# Fitting an antibody to a PqqD family protein

How can an antibody grip a surface that mixes oily side chains with charged groups and polar backbone? Covering the oily parts releases ordered water, but polar groups that get buried need new partners. The strands, helices and loops of this site, on a PqqD family protein from Nocardiaceae, pose that problem.

Target sequence: MQLRSQDLAVSQLDDETVLLDLRKSSYISIKGSGVELVRLLSDNRSETDLVSALVAKFDVGEAQAATDVRQFLDGMRDRGLLDE

Starting antibody Fv: VH: QVQLQESGPGLVKPSETLSLTCTVSGGSISAGVLVLGWIRQPPGKGLEWIGSIYLNGIKLYNPSLKSRVTISVDTSKNQFSLKMNSMTAADTAVYYCARDQRPSSPVEKFEASIPFTYWGQGTLVTVSS VL: QSALTQPPSVSGAPGQRVAISCTGSSANIGKGFGTHWYQQLPRTAPKLLIYGNNKRASGVPDRFSGSQSGTSASLVITGLQPEDEADYFCQSWDSSLLEGVFGTGTKVTVL

Folding the sequences together gives this model.
Amino acid sequence: MQLRSQDLAVSQLDDETVLLDLRKSSYISIKGSGVELVRLLSDNRSETDLVSALVAKFDVGEAQAATDVRQFLDGMRDRGLLDE
Amino acid sequence: QVQLQESGPGLVKPSETLSLTCTVSGGSISAGVLVLGWIRQPPGKGLEWIGSIYLNGIKLYNPSLKSRVTISVDTSKNQFSLKMNSMTAADTAVYYCARDQRPSSPVEKFEASIPFTYWGQGTLVTVSS
Amino acid sequence: QSALTQPPSVSGAPGQRVAISCTGSSANIGKGFGTHWYQQLPRTAPKLLIYGNNKRASGVPDRFSGSQSGTSASLVITGLQPEDEADYFCQSWDSSLLEGVFGTGTKVTVL
């Protein structure tokens, strides 16, 4: 899976990533571990890749990282922000 | 407390170019997370979206107007502008500028911006000989 | 390209309930991403009432509510008051054409 390639603009500000969804004319602001997940999703990644990256970068256990990744991916899917 | 104010001529001759400016106060355009739009309303009629300018200067226009419309932004003056070429009597309308409200700075949530929250008072533009 | 369809007018006595429909297509309202509602009092700019189908903007009384189902959205005003006499417009974004689409407008008359 990766970020939707069409009608989506990504801007990186210091502590946040902003997604502009041109289909809705709406911005979404992302902070925390989601910033790293969006950065990784500029390329095709598996859910396992994302979990491993969070465990490696943030002092978080694998079970919690898996939960956070799943919730993040579900949020992205619900908004049509992923190509799978 | 964000306020918008349109300025420009109230009268334009046929075939000439309309230029309008919207000044934003109580908030910065350079904050980087804004949808800035122009909407018009012919007297006694409905609202028509003209176009919007987005983060990084992306611009989208109403397809029926696109060939003669330009929206631009000047962040140093906290202003954005509408230019519309080849004006006709059918373009007589009240012209509004509008902007969204920036999304809250969420932790662990997907919060979206609030659309066209702030509107200017509007300025009547009459196209007449 | 196409406007969202609204009834031209609705009316009610003070204290009554009125509903305003807004009908679109699968590419705009049917996506369920958010229909927005604006109130326009005579000779004033539009004011945001409802965003994202059902969320009230700041300072909007709870007698205003919104909903969306299928390709239609609805604005409901309960406890109708004389100051609610205005034009009401829905608005959505067309996800295929990437354009803003306003409804045709509904005049609410308080009898």

The structures here are modeled, so read every effect on binding as a prediction rather than a measurement. Antibody residues are marked HC (heavy chain) or LC (light chain), unmarked residues belong to the target, and numbering is sequential along each chain. Each trial modifies the incumbent, the best design so far.

## Trial 1

HC Leu34 hydrogen-bonds to Tyr27 through its backbone. Can a side-chain change, HC L34F, matter?

Predicted affinity rises, and the change is kept. The bond persists, while HC Leu55 gains contact with Leu20 and HC Ser113 bonds to Ser26, suggesting that the ring helps indirectly by settling nearby loops.

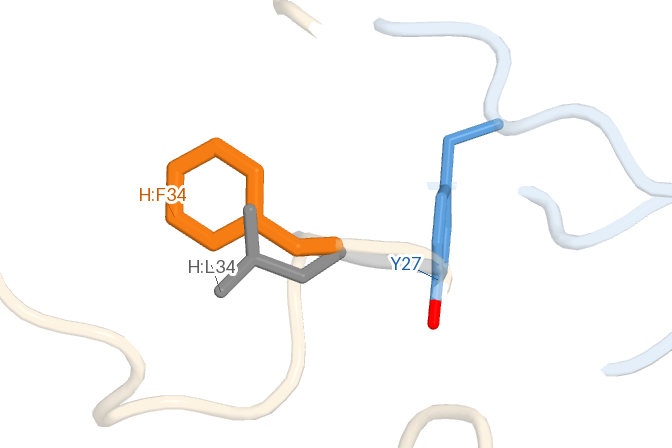
HC L34F beside Tyr27, with the old side chain gray, the new one orange and the target blue. Here and below, any dashes link polar atoms that lie close in one sampled model; the text counts only contacts that most of the models share.

## Trial 2

HC Leu60 rests against Leu22. What does the polar change HC L60Q do?

Predicted binding is reduced, so leucine stays. Glutamine keeps the contact and hydrogen-bonds to the Leu22 backbone, which may not repay the cost of stripping water from its amide.

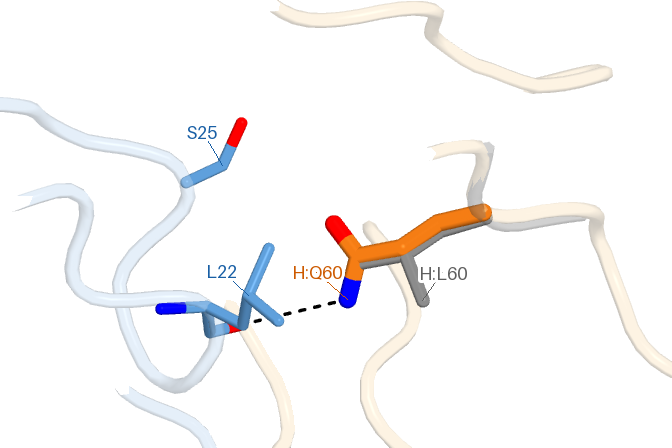
HC L60Q with Leu22 and Ser25.

## Trial 3

HC Tyr54 covers Leu20 and Leu22 and bonds to Ser25. HC Phe110 occupies a patch including Ile28, Phe72, Met76 and Arg79, and HC Ser113 bonds to Ser26 and Tyr27. What follows from HC Y54G, F110Y and S113Q together?

The calculation strongly disfavors the set. No reliable bound arrangement emerges, so contacts cannot assign blame.

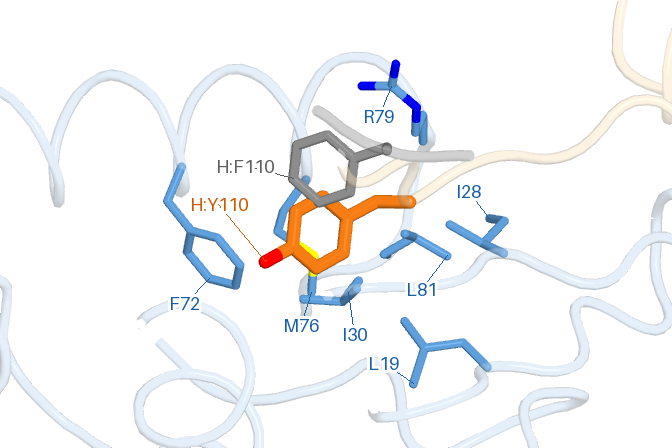
HC F110Y, overlaid on the earlier pose, with Ile28, Phe72, Met76 and Arg79.

## Trial 4

HC Tyr54 hydrogen-bonds to Ser25. What if HC Y54F removes just its hydroxyl?

Predicted affinity falls sharply. The antibody shifts, the ring holds only Leu22, and neighboring contacts with Tyr27 disappear. The hydroxyl probably helps position the ring.

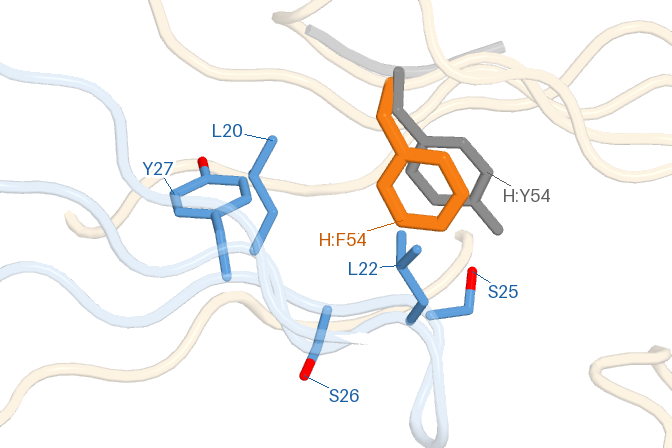
HC Y54F with Leu20, Leu22, Ser25 and Tyr27.

## Trial 5

Can HC Y54Q, polar but ringless, replace the tyrosine against Leu20, Leu22 and Ser25?

This is a far poorer predicted binder. Glutamine touches only Leu20, and nearby antibody residues lose interactions with Tyr27. Polarity alone seems insufficient.

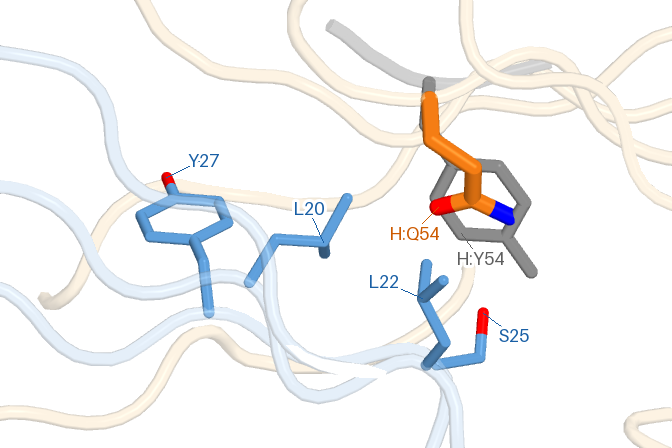
HC Y54Q with Leu20, Leu22, Ser25 and Tyr27.

## Trial 6

Tyr27 is grazed by HC Gly32, flanked by HC Val35 and hydrogen-bonded by HC Ser113. How do the bulkier HC G32L, V35F and S113N fare?

Together they are predicted to be harmful. HC Leu32 finds no stable contact, HC Phe35 meets Ser25 instead, and HC Asn113 retains the Tyr27 bonds. New hydrogen bonds appear elsewhere, but some packing against Leu20 and Leu22 is lost, perhaps through crowding.

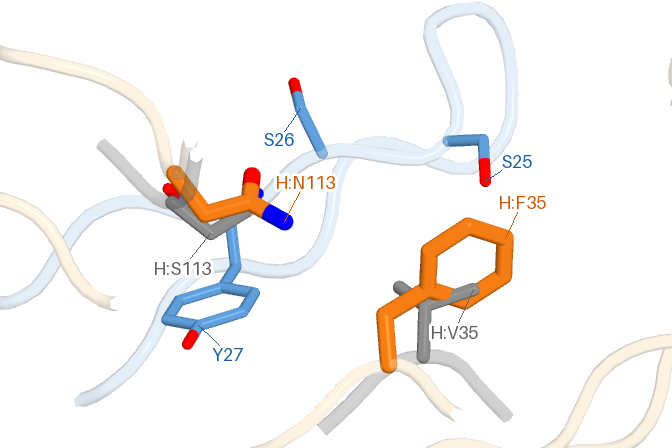
HC S113N and V35F with Ser25, Ser26 and Tyr27.

## Trial 7

HC Lys109 only brushes Ser29 and Asp68. What does HC K109Y bring?

Predicted binding is greatly reduced. Tyrosine reaches Ile28, Ile30 and Arg79, but the antibody moves and HC Tyr54 loses its Ser25 bond. Accommodating the ring may cost more than its contacts return.

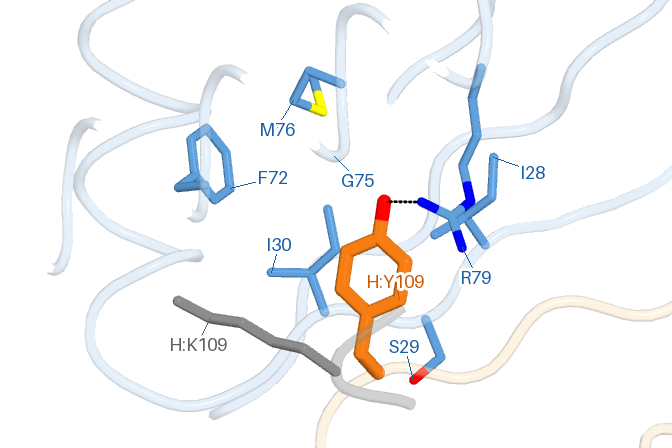
HC K109Y with Ile28, Ser29, Ile30 and Arg79.

## Trial 8

HC Leu55 lies against Ser11, Leu20 and Tyr27, with a backbone bond to the last. How does this surface take HC L55F?

The calculation favors the change, and it joins the incumbent. The ring covers Val18, Leu20 and Tyr27, and HC Asp100 gains a hydrogen bond to Tyr27. A broad, flat side chain plausibly suits this hydrophobic face enough to offset lost contacts, including the backbone bond.

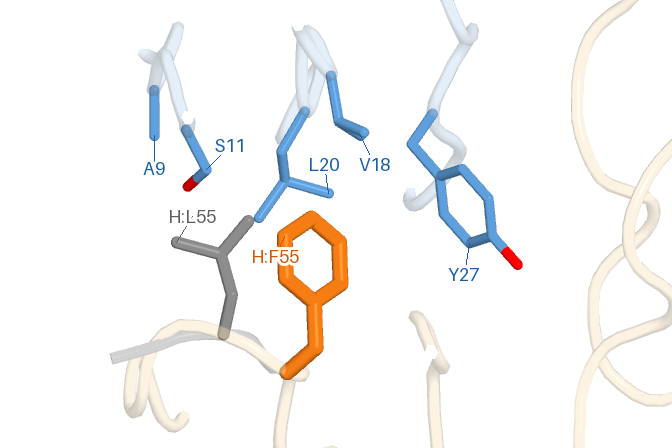
HC L55F with Ser11, Val18, Leu20 and Tyr27.

## Trial 9

HC Gln101 and HC Ile114 have no lasting target contact, while LC Ser95 touches Arg23. What comes of HC Q101K, HC I114L and LC S95D?

Predicted affinity falls steeply. HC Leu114 pairs with the Ser25 backbone, but HC Lys101 stays unengaged and LC Asp95 touches Arg23 without forming a salt bridge. The pose moves, losing aromatic contacts with Tyr27 and Phe72, which may explain the drop.

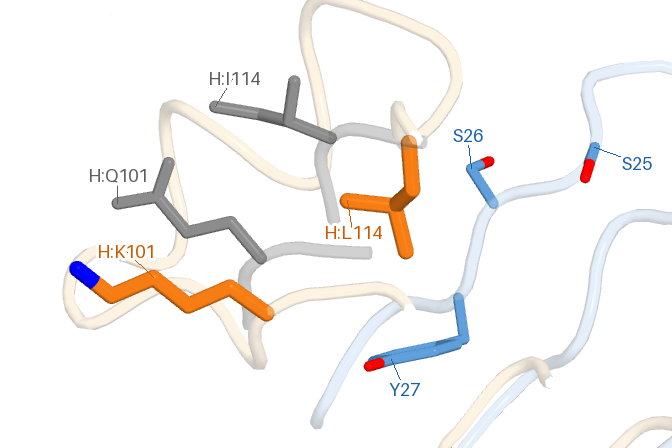
HC I114L and Q101K with Ser25, Ser26 and Tyr27.

## Trial 10

HC Val35 touches Tyr27, HC Phe110 fills the Phe72 patch, and LC Leu98 meets Asp7, Leu22 and Arg23. What about HC V35Q, HC F110H and LC L98Y?

The combination is predicted to be very harmful. LC Tyr98 bonds to Asp7, but in the shifted pose HC Gln35 and HC His110 hardly reach the target. Lost hydrophobic packing is a likely cause.

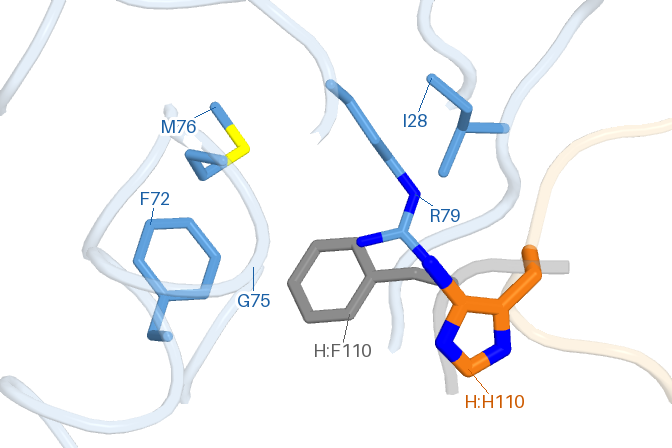
HC F110H with Ile28, Phe72, Met76 and Arg79.

## Trial 11

HC Tyr54 still contacts Leu20, Leu22 and Ser25. Does HC Y54F behave differently beside HC Phe55?

Again the calculation strongly disfavors it. The ring keeps both leucines but loses Ser25, and a shift pulls HC Phe110 off Ile28, Phe72 and Gly75. This supports a positioning role for the hydroxyl.

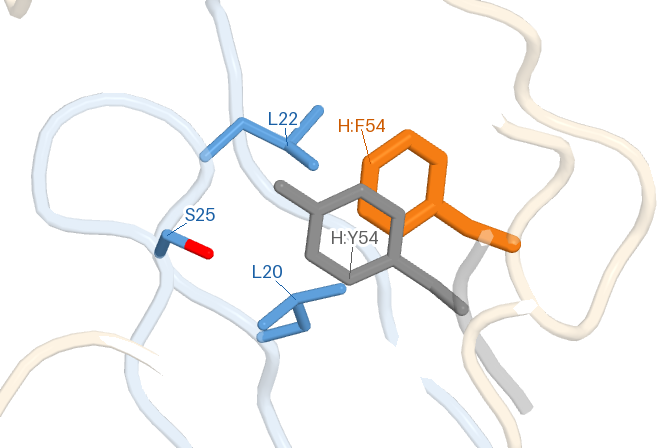
HC Y54F with Leu20, Leu22 and Ser25.

## Trial 12

HC Arg102 forms a salt bridge with Glu16, HC Phe110 covers the Phe72 patch, and HC Glu111 skims Tyr27 and Ile28. How do HC R102H, F110Q and E111F compare?

They make a much poorer predicted binder. HC His102 meets Tyr27 and HC Phe111 meets Arg79, while HC Gln110 makes only glancing contact. These apparently cannot replace the salt bridge and the buried ring.

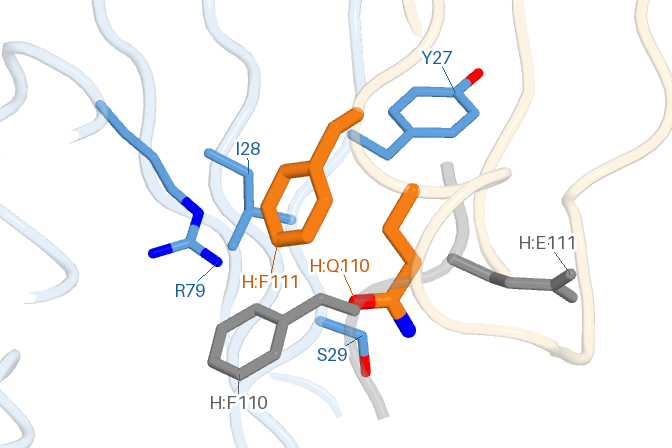
HC F110Q and E111F with Tyr27, Ile28, Ser29 and Arg79, the old binder overlaid on the new pose.

## Trial 13

Histidine is both aromatic and polar. Can HC Y54H match tyrosine against Leu20, Leu22 and Ser25?

Predicted affinity falls, though less than with phenylalanine. Histidine retains the leucines but misses Ser25, and HC Ser113 loses its Ser26 bonds. The smaller ring may lack the reach.

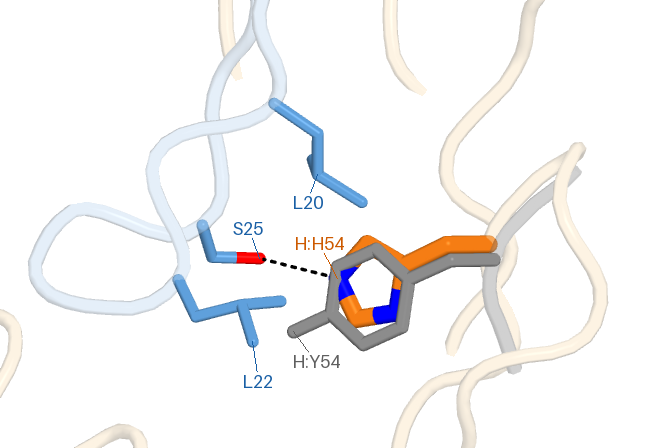
HC Y54H with Leu20, Leu22 and Ser25.

## Trial 14

HC Pro106 has no stable contact, HC Lys109 grazes Ser29, and HC Ala112 skims Ser26 through Ile28. What happens with HC P106D, K109I and A112S?

Predicted binding is improved, and all three are kept. The pose shifts: HC Ile109 covers Phe72, Gly75 and Arg79, HC Ser112 pairs with the Tyr27 backbone, and HC Asp106 remains unengaged. HC Ser105 gains a bond to Lys31, although HC Tyr54 loses Ser25. The loop probably fits the target strand better, but no single change can be credited.

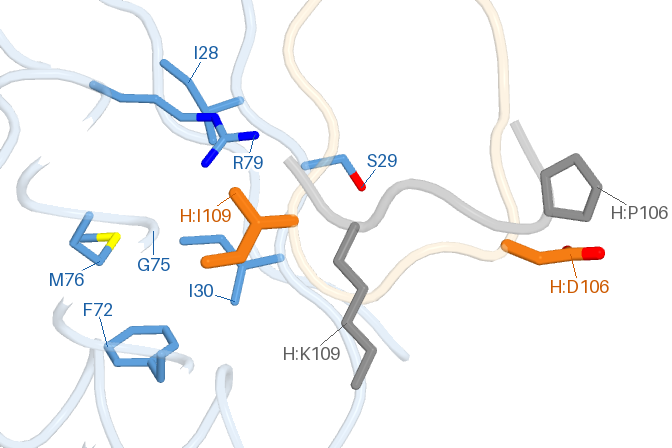
HC K109I and P106D with Ser29, Phe72, Gly75 and Arg79.

## Trial 15

HC Leu60 now only brushes Leu22, HC Glu108 bonds to Lys31 and Gly34, and HC Ile114 lies along Ser25 through Tyr27. Where do HC L60Q, E108P and I114L lead?

Predicted affinity falls a long way. HC Gln60 bonds to Leu22, but HC Pro108 loses Gly34, HC Leu114 loses its packing against Ser25, and HC Asp100 releases Tyr27. Backbone pairing survives, so poorer side-chain fit may be responsible.

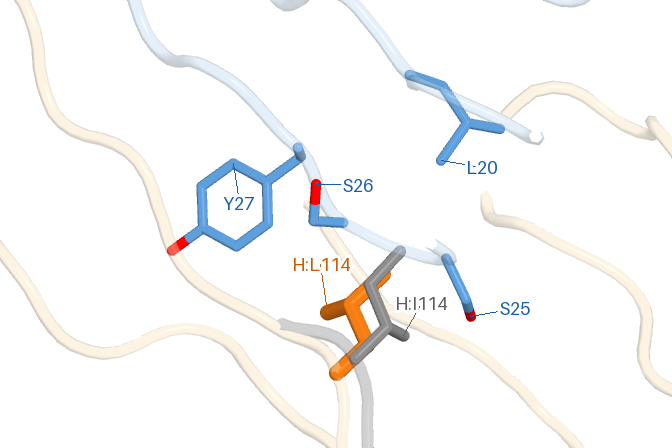
HC I114L with Leu20, Ser25, Ser26 and Tyr27.

## Trial 16

HC Ser112 pairs with Tyr27, backbone to backbone. Does HC S112N make a difference?

It is predicted to be severely harmful. The bond remains, and the contacts do not explain the result. Asparagine might be too large for this loop shape.

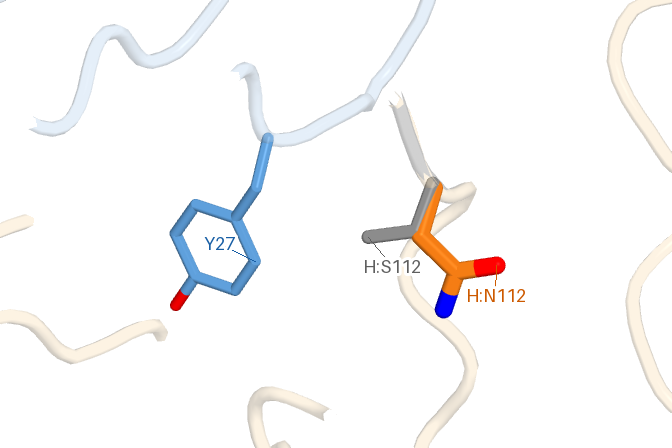
HC S112N with Tyr27.

## Trial 17

LC Thr35 makes no persistent target contact. What does LC T35V, trading a hydroxyl for a methyl, do?

Predicted binding is essentially unchanged, and the incumbent stands. Valine also stays clear of the target, which probably explains the indifference.

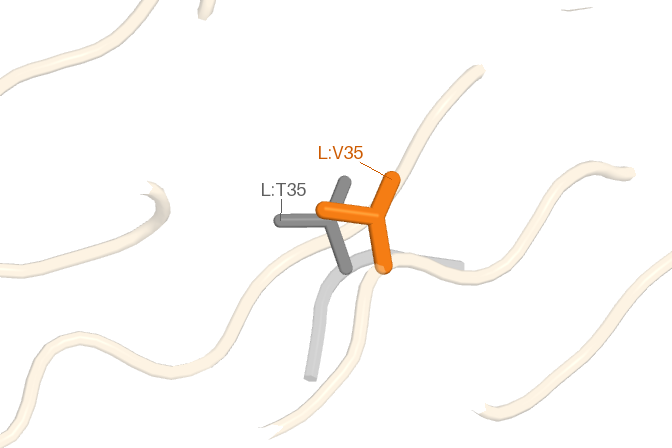
LC T35V, with no target residue near enough to draw.

## What the predictions favor

The best design, from trial 14, carries HC L34F, L55F, P106D, K109I and A112S and is a far better predicted binder than the start.

Its sequence: VH: QVQLQESGPGLVKPSETLSLTCTVSGGSISAGVFVLGWIRQPPGKGLEWIGSIYFNGIKLYNPSLKSRVTISVDTSKNQFSLKMNSMTAADTAVYYCARDQRPSSDVEIFESSIPFTYWGQGTLVTVSS VL: QSALTQPPSVSGAPGQRVAISCTGSSANIGKGFGTHWYQQLPRTAPKLLIYGNNKRASGVPDRFSGSQSGTSASLVITGLQPEDEADYFCQSWDSSLLEGVFGTGTKVTVL

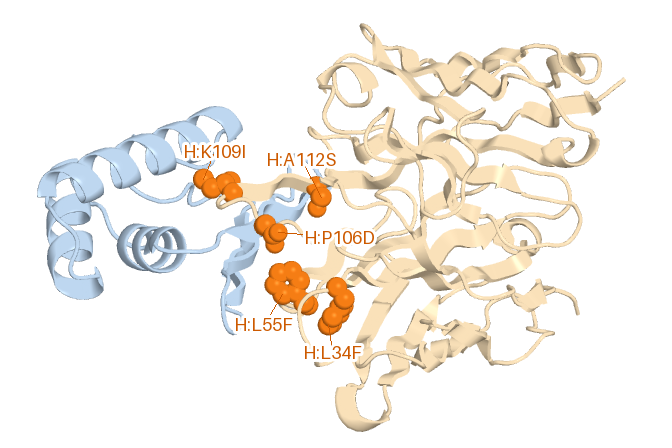
The final complex, target pale blue and antibody pale orange, with changed side chains as orange spheres.

The predictions favor aromatic cover for the surface around Leu20 and Leu22, supplied by HC Tyr54 and HC Phe55, with HC Phe34 apparently helping indirectly. Tyrosine outperforms every replacement tried at HC 54, although its Ser25 bond is absent from the final model.

They also favor a CDR-H3 loop that pairs its backbone with Ser25, Tyr27, Ser29 and Lys31, with a small residue at HC 112. The Phe72 patch appears to prefer a nonpolar partner, first HC Phe110 and ultimately HC Ile109. Around these, HC Asp100 bonds to Tyr27, HC Arg102 pairs with Glu16, and HC Glu111 with Lys24 and Arg79, while the light chain covers Leu22 through Ser25.

The calculations argue against glutamine at HC 60, tyrosine at HC 109 and asparagine at HC 112. Replacing HC Phe110 also looks risky, though it is tested only in combinations. On this target, an added hydrogen bond alone is a poor guide to predicted affinity, especially when packing is lost elsewhere.